The binder covered a patch of helices, strands and connecting loops on an antibiotic biosynthesis monooxygenase from Micrococcales. It was an 88-residue minibinder that met this surface with its first and fourth helices.

Target: MADNKTTGENSSYMLHGRLRSTAGEGDTLASILSEQERSEPMPGCRLYLVARDPQDADAVWVTEVWDTEAAHCASLEIPAVQERIARAMPIIDREGMTQQELVAVAGIPSAP

Starting binder: GIELSPLQKSMYEFMRRFVEDNKKVFGENAQKLIDLLDKAAKEAESPIEFYEDFAEIAELIMKLAKSPNLWNIMKFVYYLAVAWKKRQ

Computed backbone of the complex, before any changes:
């Protein structure tokens, strides 16, 4: 049985991070980040998951899986992405921010 | 200096507050980093110069960061500066 759907992929770059909004802006921050769902798919993006934290209304978790780190870096040049980041940055509280760089090894979604 | 765009203001304010919120990590370097950010924001003469200076300051913050978490956050900001420079 040939496994053509998984051939050619040597690494999957994963980001898992927690953003915290300034007090009372969690809904706004989540809304800004959720706009990615309604945008054109980003080249090389396998997953862009936005989650709320039931224990912290101001926290928004983001999990991303990319074909490569280069694909993630290229996404930062997309005008819509730049504009969303610029709207989010003023309401992000740096205290409580976390960001992990990971290598995804199983369960990787197919490209859209 | 130039009038900062909304994008430039957001980056400047984010990085400045990042240093302020982590003064314990940066110690005596915290004020030096803030002074560098303030000077670069005030004295930049073009958007390209702004993003070049801010990418350099982000790299310096990365070198002084004492944890992978702080390093990763500022690495993202470094890449933003590079990407936003290219849009100029």
């Amino acid at each position: 049985m040939a496994d053509n759907k998984t051939t050619g992929e040597n690494s999957s770059y994963m980001l898992h991070g927690r953003l915290r909004s300034t007090a009372g802006e969690g809904d706004t921050l989540a809304s800004i980040l959720s706009e990615q769902e309604r945008s054109e798919p980003m080249p090389g993006c396998r997953l862009y998951l936005v989650a709320r934290d039931p224990q912290d209304a101001d926290a928004v978790w983001v999990t991303e899986v990319w074909d490569t780190e280069a694909a993630h870096c290229a996404s930062l040049e997309i005008p819509a992405v730049q504009e969303r980041i610029a709207r989010a940055m003023p309401i992000i509280d740096r205290e409580g921010m976390t960001q992990q760089e990971l290598v995804a090894v199983a369960g990787i979604p197919s490209a859209p | 200096g130039i009038e900062l765009s909304p994008l430039q203001k957001s980056m400047y304010e984010f990085m400045r507050r990042f240093v302020e919120d982590n003064k314990k990590v940066f110690g005596e370097n915290a004020q030096k980093l803030i002074d560098l950010l303030d000077k670069a924001a005030k004295e930049a003469e073009s958007p390209i110069e702004f993003y070049e200076d801010f990418a350099e300051i982000a790299e310096l913050i990365m070198k002084l960061a004492k944890s992978p978490n702080l390093w990763n956050i500022m690495k993202f900001v470094y890449y933003l500066a590079v990407a936003w420079k290219k849009r100029q």

All structures and binding effects here were computed from a model of the interface, not measured. Each round made swaps in the running best, initially the starting binder.

### Round 1: N69Y+I73W

With N69Y+I73W, affinity was predicted to fall sharply. On helix 4, N69 had hydrogen-bonded to the target backbone at M97 and Q99, while I73 rested against target M97. The variant could not be placed reliably. Bulky rings may have crowded this spot, though neither swap could be blamed alone.

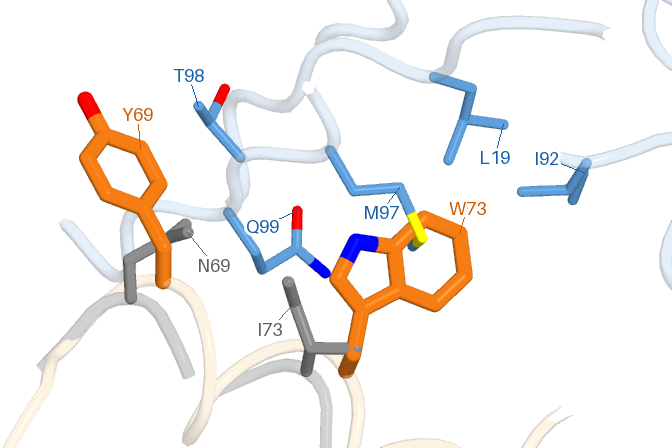
N69Y+I73W overlaid on the earlier pose, with old side chains gray, new ones orange, and target residues including M97, T98 and Q99 blue. Here and below, any dashes link polar atoms that lie close in one sampled model; the text follows the consensus of the predictions, so the two can differ.

### Round 2: I73L

For I73L, the predicted outcome was a large loss of affinity. Leucine is as large and greasy as isoleucine but branches farther from the backbone, and it left the binding mode uncertain. The fit against target M97 apparently depended on shape.

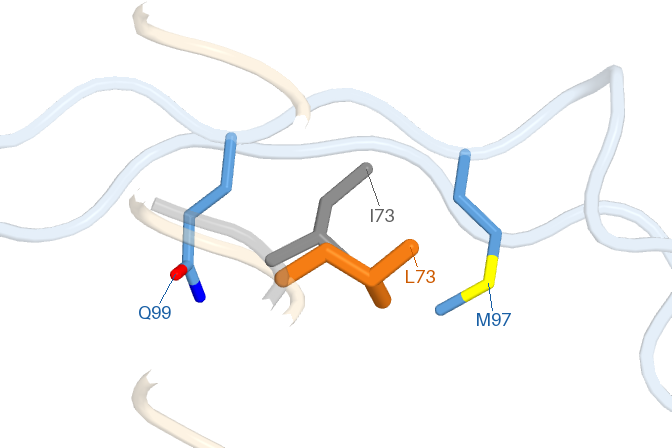
I73L beside target M97 and Q99.

### Round 3: N69H+W84K

The computed call for N69H+W84K was that binding went far down. Histidine kept the backbone hydrogen bond to target M97 but lost the one to Q99. Farther along helix 4, lysine hydrogen-bonded to target Q82 but gave up tryptophan's packing against I85. Binder N72, F76 and L80 also lost contacts, suggesting that the pair loosened the helix's grip.

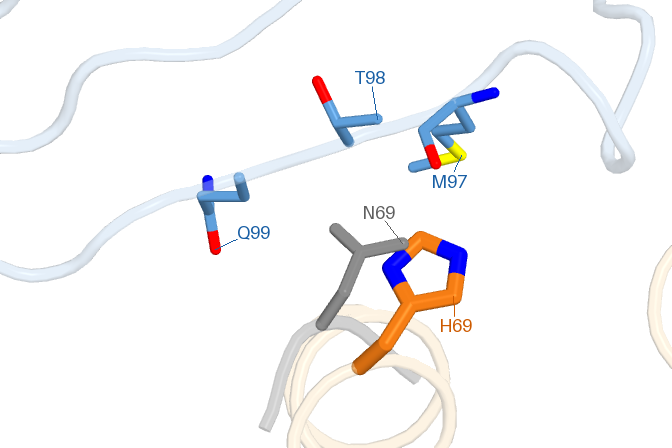
N69H beside target M97, T98 and Q99.

### Round 4: F18Y

In the F18Y variant, modelled recognition of the target was poorer than in the running best. Either ring lay against target R94 from helix 1, so the contacts did not explain the cost of the added hydroxyl.

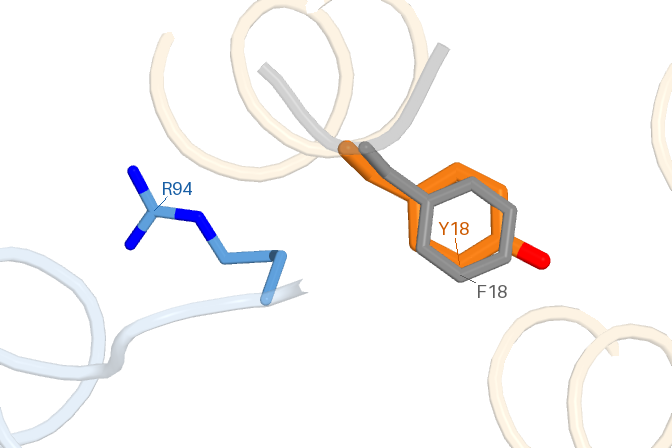
F18Y next to target R94.

### Round 5: F18R

With F18R, affinity was expected to drop steeply. Phenylalanine had leaned on target R94, whereas arginine gave no dependable complex. Putting one positive charge beside another was a plausible cause.

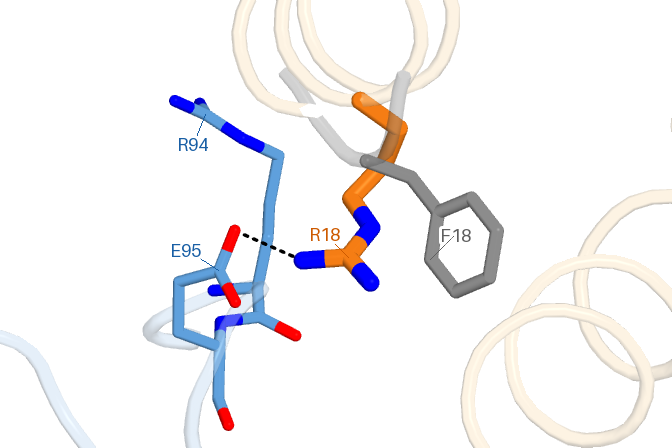
F18R near target R94 and E95.

### Round 6: N72Y+R87Q

The prediction for N72Y+R87Q was a heavy loss of affinity. On helix 4, N72 had hydrogen-bonded to the backbone of target Q99, and R87 had made a hydrogen bond to target Q82 and a salt bridge to E83. The variant found no convincing placement, and disruption at either site could have been responsible.

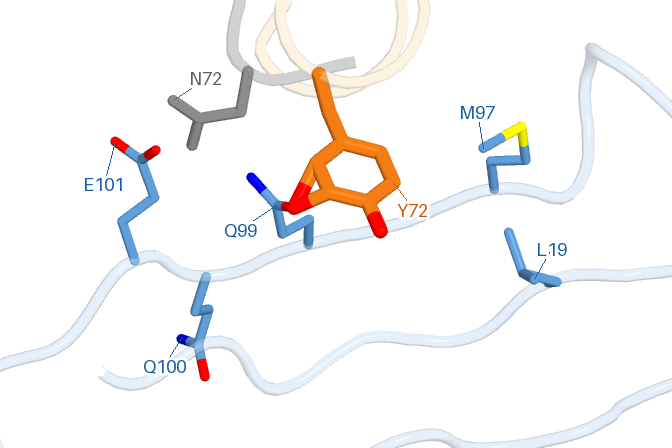
N72Y with target M97, Q99, Q100 and E101.

### Round 7: I73A

For I73A, the calculation put binding far down. Alanine removed most of the side chain that had touched target M97, and the docking became uncertain. Together with I73L, this suggested a need for both isoleucine's bulk and its shape.

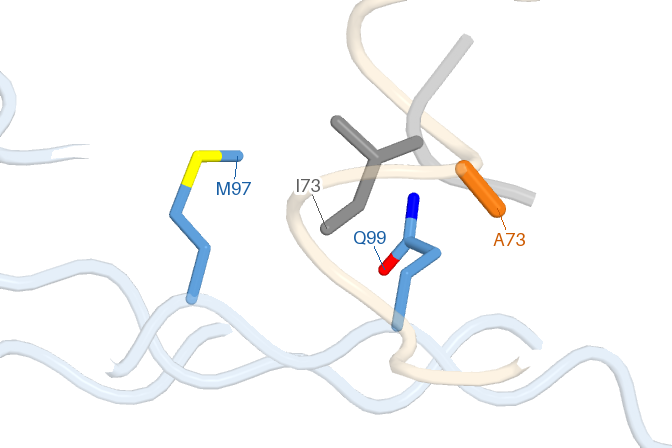
I73A overlaid on the earlier pose, by target M97 and Q99.

### Round 8: M11I+Y79N

The M11I+Y79N variant was predicted to recognize the target better, and became the running best. Position 11 on helix 1 only grazed target M89 before and after, and position 79 on helix 4 stayed against target C73.

Elsewhere, binder L7 and S10 gained packing against target Q82 and M89 respectively, while binder R87 traded its polar links to Q82 and E83 for contact with E77. The binder may have settled differently, but the credit could not be divided between the swaps.

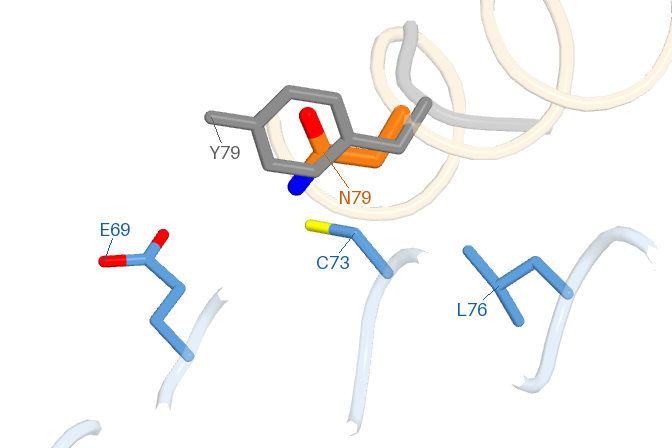
Y79N among target E69, C73 and L76.

### Round 9: R17G

With R17G, affinity was predicted to rise, and the swap was kept. The helix 1 arginine had pressed against target R94, a like charge. Glycine instead hydrogen-bonded to R94 through its backbone. Relief of repulsion probably outweighed glycine's usual cost in a helix and the lost packing of binder F14 and F18 against target I92 and R94.

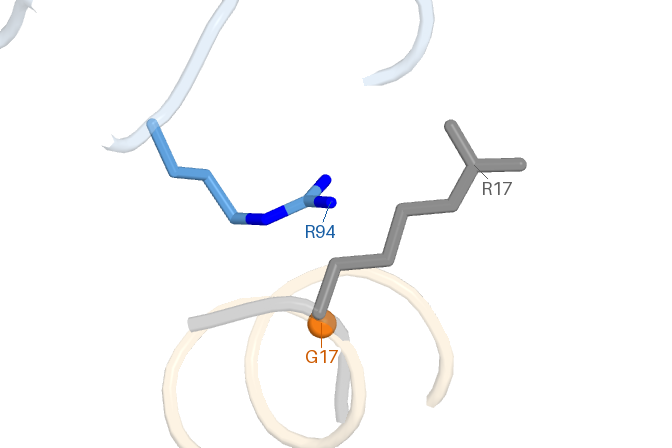
R17G beside target R94.

### Round 10: K75Y

K75Y brought a large predicted loss of affinity. From helix 4, the lysine had formed salt bridges with target E69 and E101. Neutral tyrosine could not replace that pairing, which likely explained why no trustworthy pose emerged.

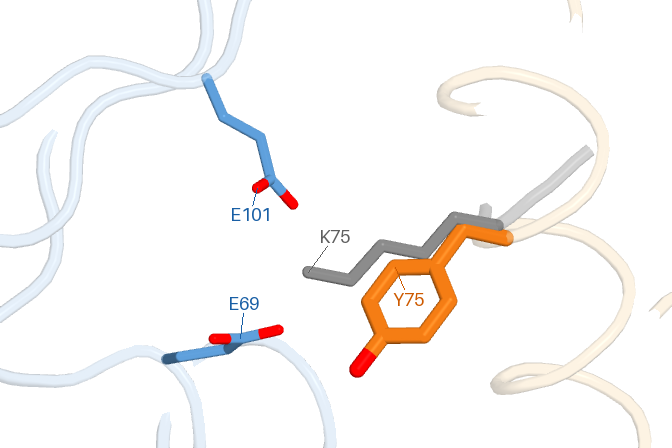
K75Y overlaid on the earlier pose, near target E69 and E101.

### Round 11: A83I

The computed verdict on A83I was that binding fell a long way. Isoleucine touched target L76 and E77 just as alanine had. However, binder L7 lost target Q82 and binder S10 lost A86 and M89, while binder N72 picked up E101. Extra bulk under helix 4 may have levered helix 1 away.

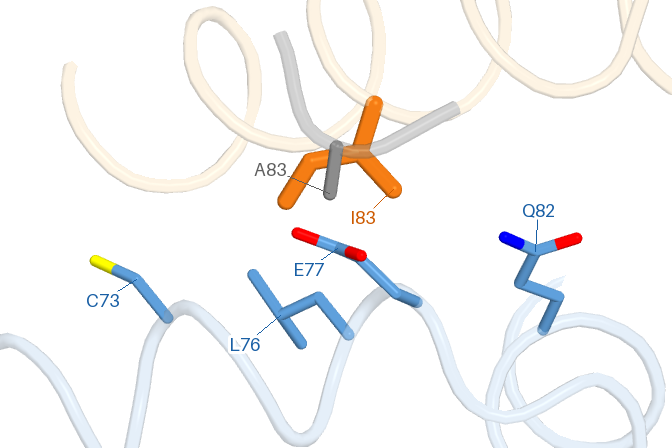
A83I among target C73, L76, E77 and Q82.

### Round 12: N69Y

With N69Y alone, predicted recognition was poorer than in the running best. Tyrosine kept the contacts with target M97 and T98 but, like histidine earlier, lost the hydrogen bond to the Q99 backbone. Binder G17, D21 and N72 also shed contacts. Asparagine's compact amide, both donor and acceptor, seemed better suited to this stretch of backbone.

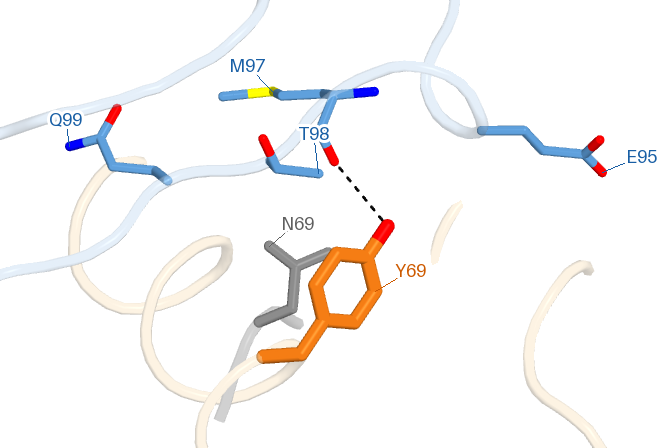
N69Y with target E95, M97, T98 and Q99.

### Round 13: S10A

S10A was expected to increase affinity, and it was carried forward. Both side chains sat against target A86 and M89, but alanine probably suited those nonpolar neighbors better and may have steadied helix 1. Binder F76 shifted from target H72 to I85. The gain came even though target R94 lost its hydrogen bond with binder G17 and its packing with D21.

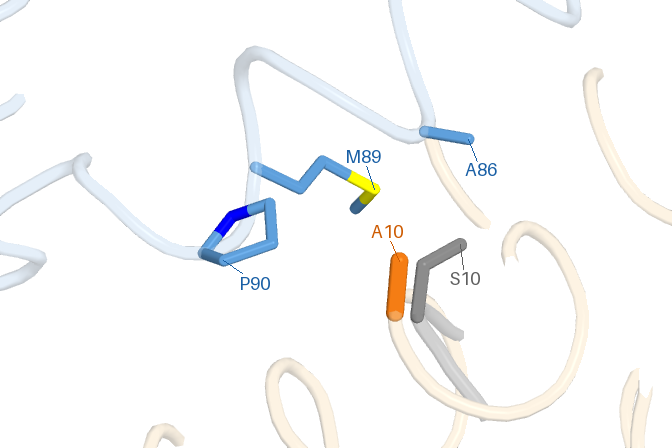
S10A beside target A86, M89 and P90.

### Round 14: W84A

For W84A, the predicted outcome was a gain of affinity, making this the running best. By then the helix 4 tryptophan only brushed target Q82, as did alanine. The large ring was evidently dispensable, but the contacts did not show why removing it helped.

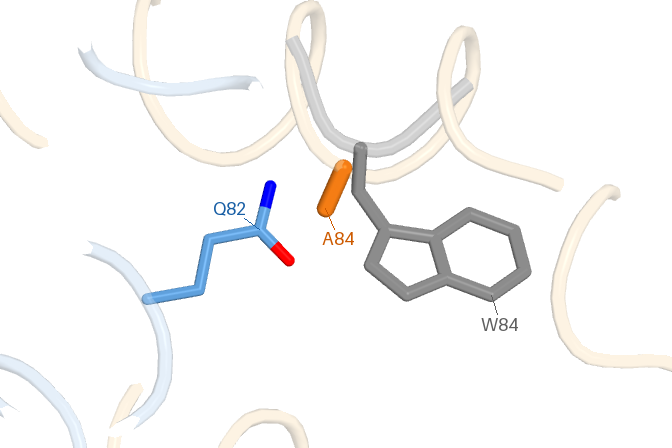
W84A near target Q82.

### Round 15: L7D+D21Y

The computed call for L7D+D21Y had binding sharply down. On helix 1, L7 had nestled against target Q82 and A86, and D21 had formed a salt bridge with target R94. The variant's placement was unreliable. A new charge at a packing site, the missing salt bridge, or both could have been the cause.

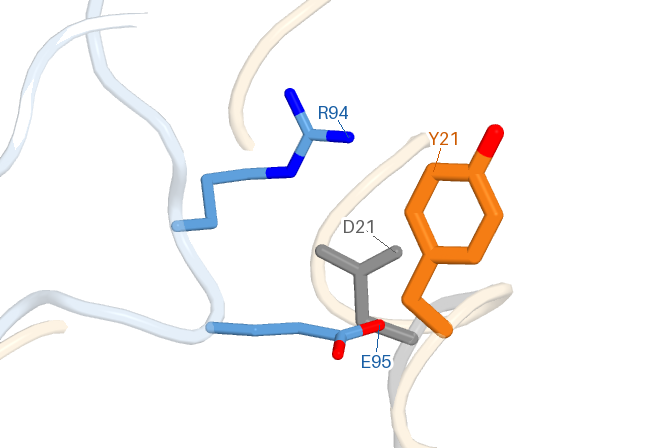
D21Y overlaid on the earlier pose, by target R94 and E95.

### Round 16: R87S

In the R87S variant, modelled recognition roughly equalled that of the running best, so arginine stayed. Near the end of helix 4, it had touched target E77 and P79. Serine kept the E77 contact and hydrogen-bonded to Q82, while binder F76 regained target H72, apparently an even trade.

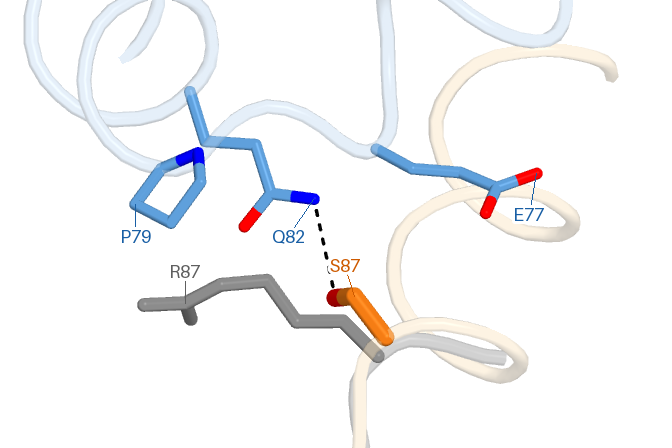
R87S with target E77, P79 and Q82.

### Round 17: F18V

With F18V, affinity was predicted to stay about level, and the swap was not kept. F18 now made only glancing contact with target R94, as did valine. In this background a smaller nonpolar residue seemed sufficient.

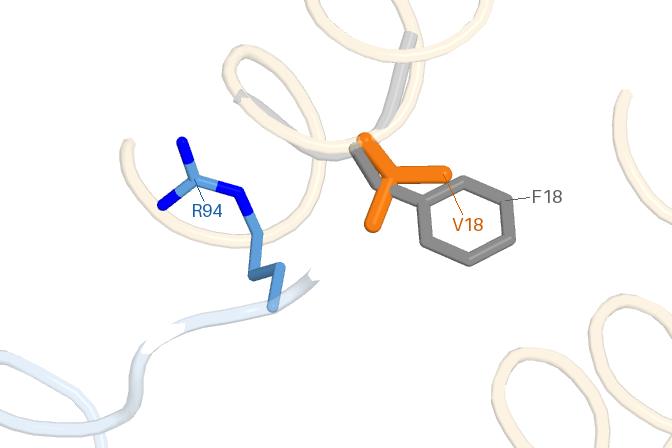
F18V beside target R94.

### Round 18: L7I

The prediction for L7I was essentially no change in affinity, so leucine remained. Isoleucine held on to target A86 and exchanged Q82 for I85, suggesting that this site accepted either branching pattern.

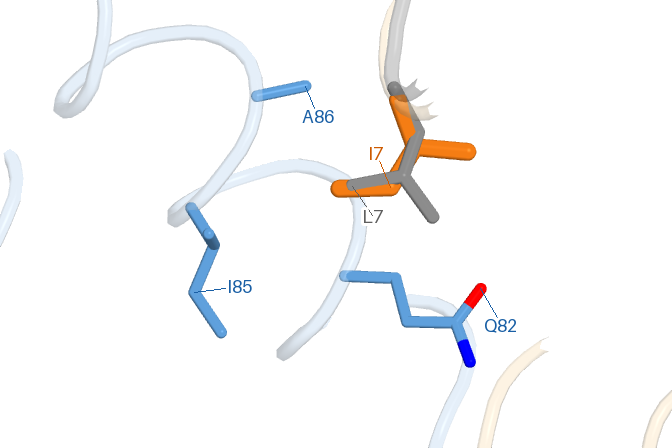
L7I among target Q82, I85 and A86.

### What this target wants

The overall best carried S10A+M11I+R17G+Y79N+W84A. Its interface was confidently modelled, and its predicted binding was far better than the start's.

Final binder: GIELSPLQKAIYEFMRGFVEDNKKVFGENAQKLIDLLDKAAKEAESPIEFYEDFAEIAELIMKLAKSPNLWNIMKFVYNLAVAAKKRQ

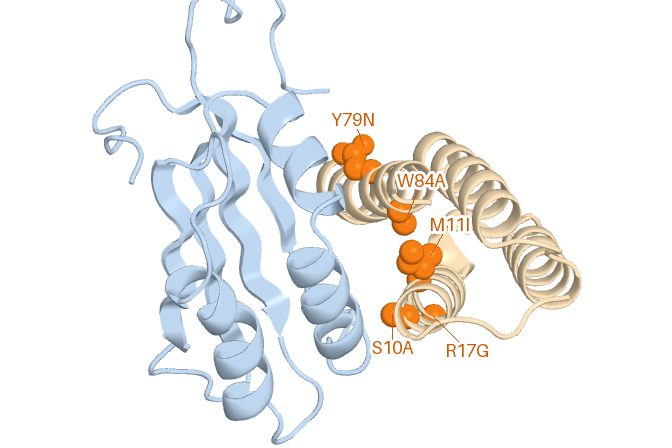
The final complex, with the target pale blue, the binder pale orange and side chains that differ from the start as orange spheres.

On binder helix 4, the predictions favored a compact amide at 69 for the target backbone at M97 and Q99, isoleucine at 73 against M97, and a positive charge at 75 for E69 and E101. Binder N72 also bonded to that backbone, but was never swapped alone. A small residue was preferred at 83, and alanine beat tryptophan at 84. Binder F76 and L80, like F14 on helix 1, supplied nonpolar packing that went untested.

On helix 1, they favored leucine or isoleucine at 7, alanine at 10 against target A86 and M89, and a nonpolar residue at 18, with binder D21 still paired to target R94. Binder I11 and N79 were supported only as a pair. The predictions argued against positive charge near target R94, rings at 69 or 75, a reshaped or shortened side chain at 73, and added bulk at 83.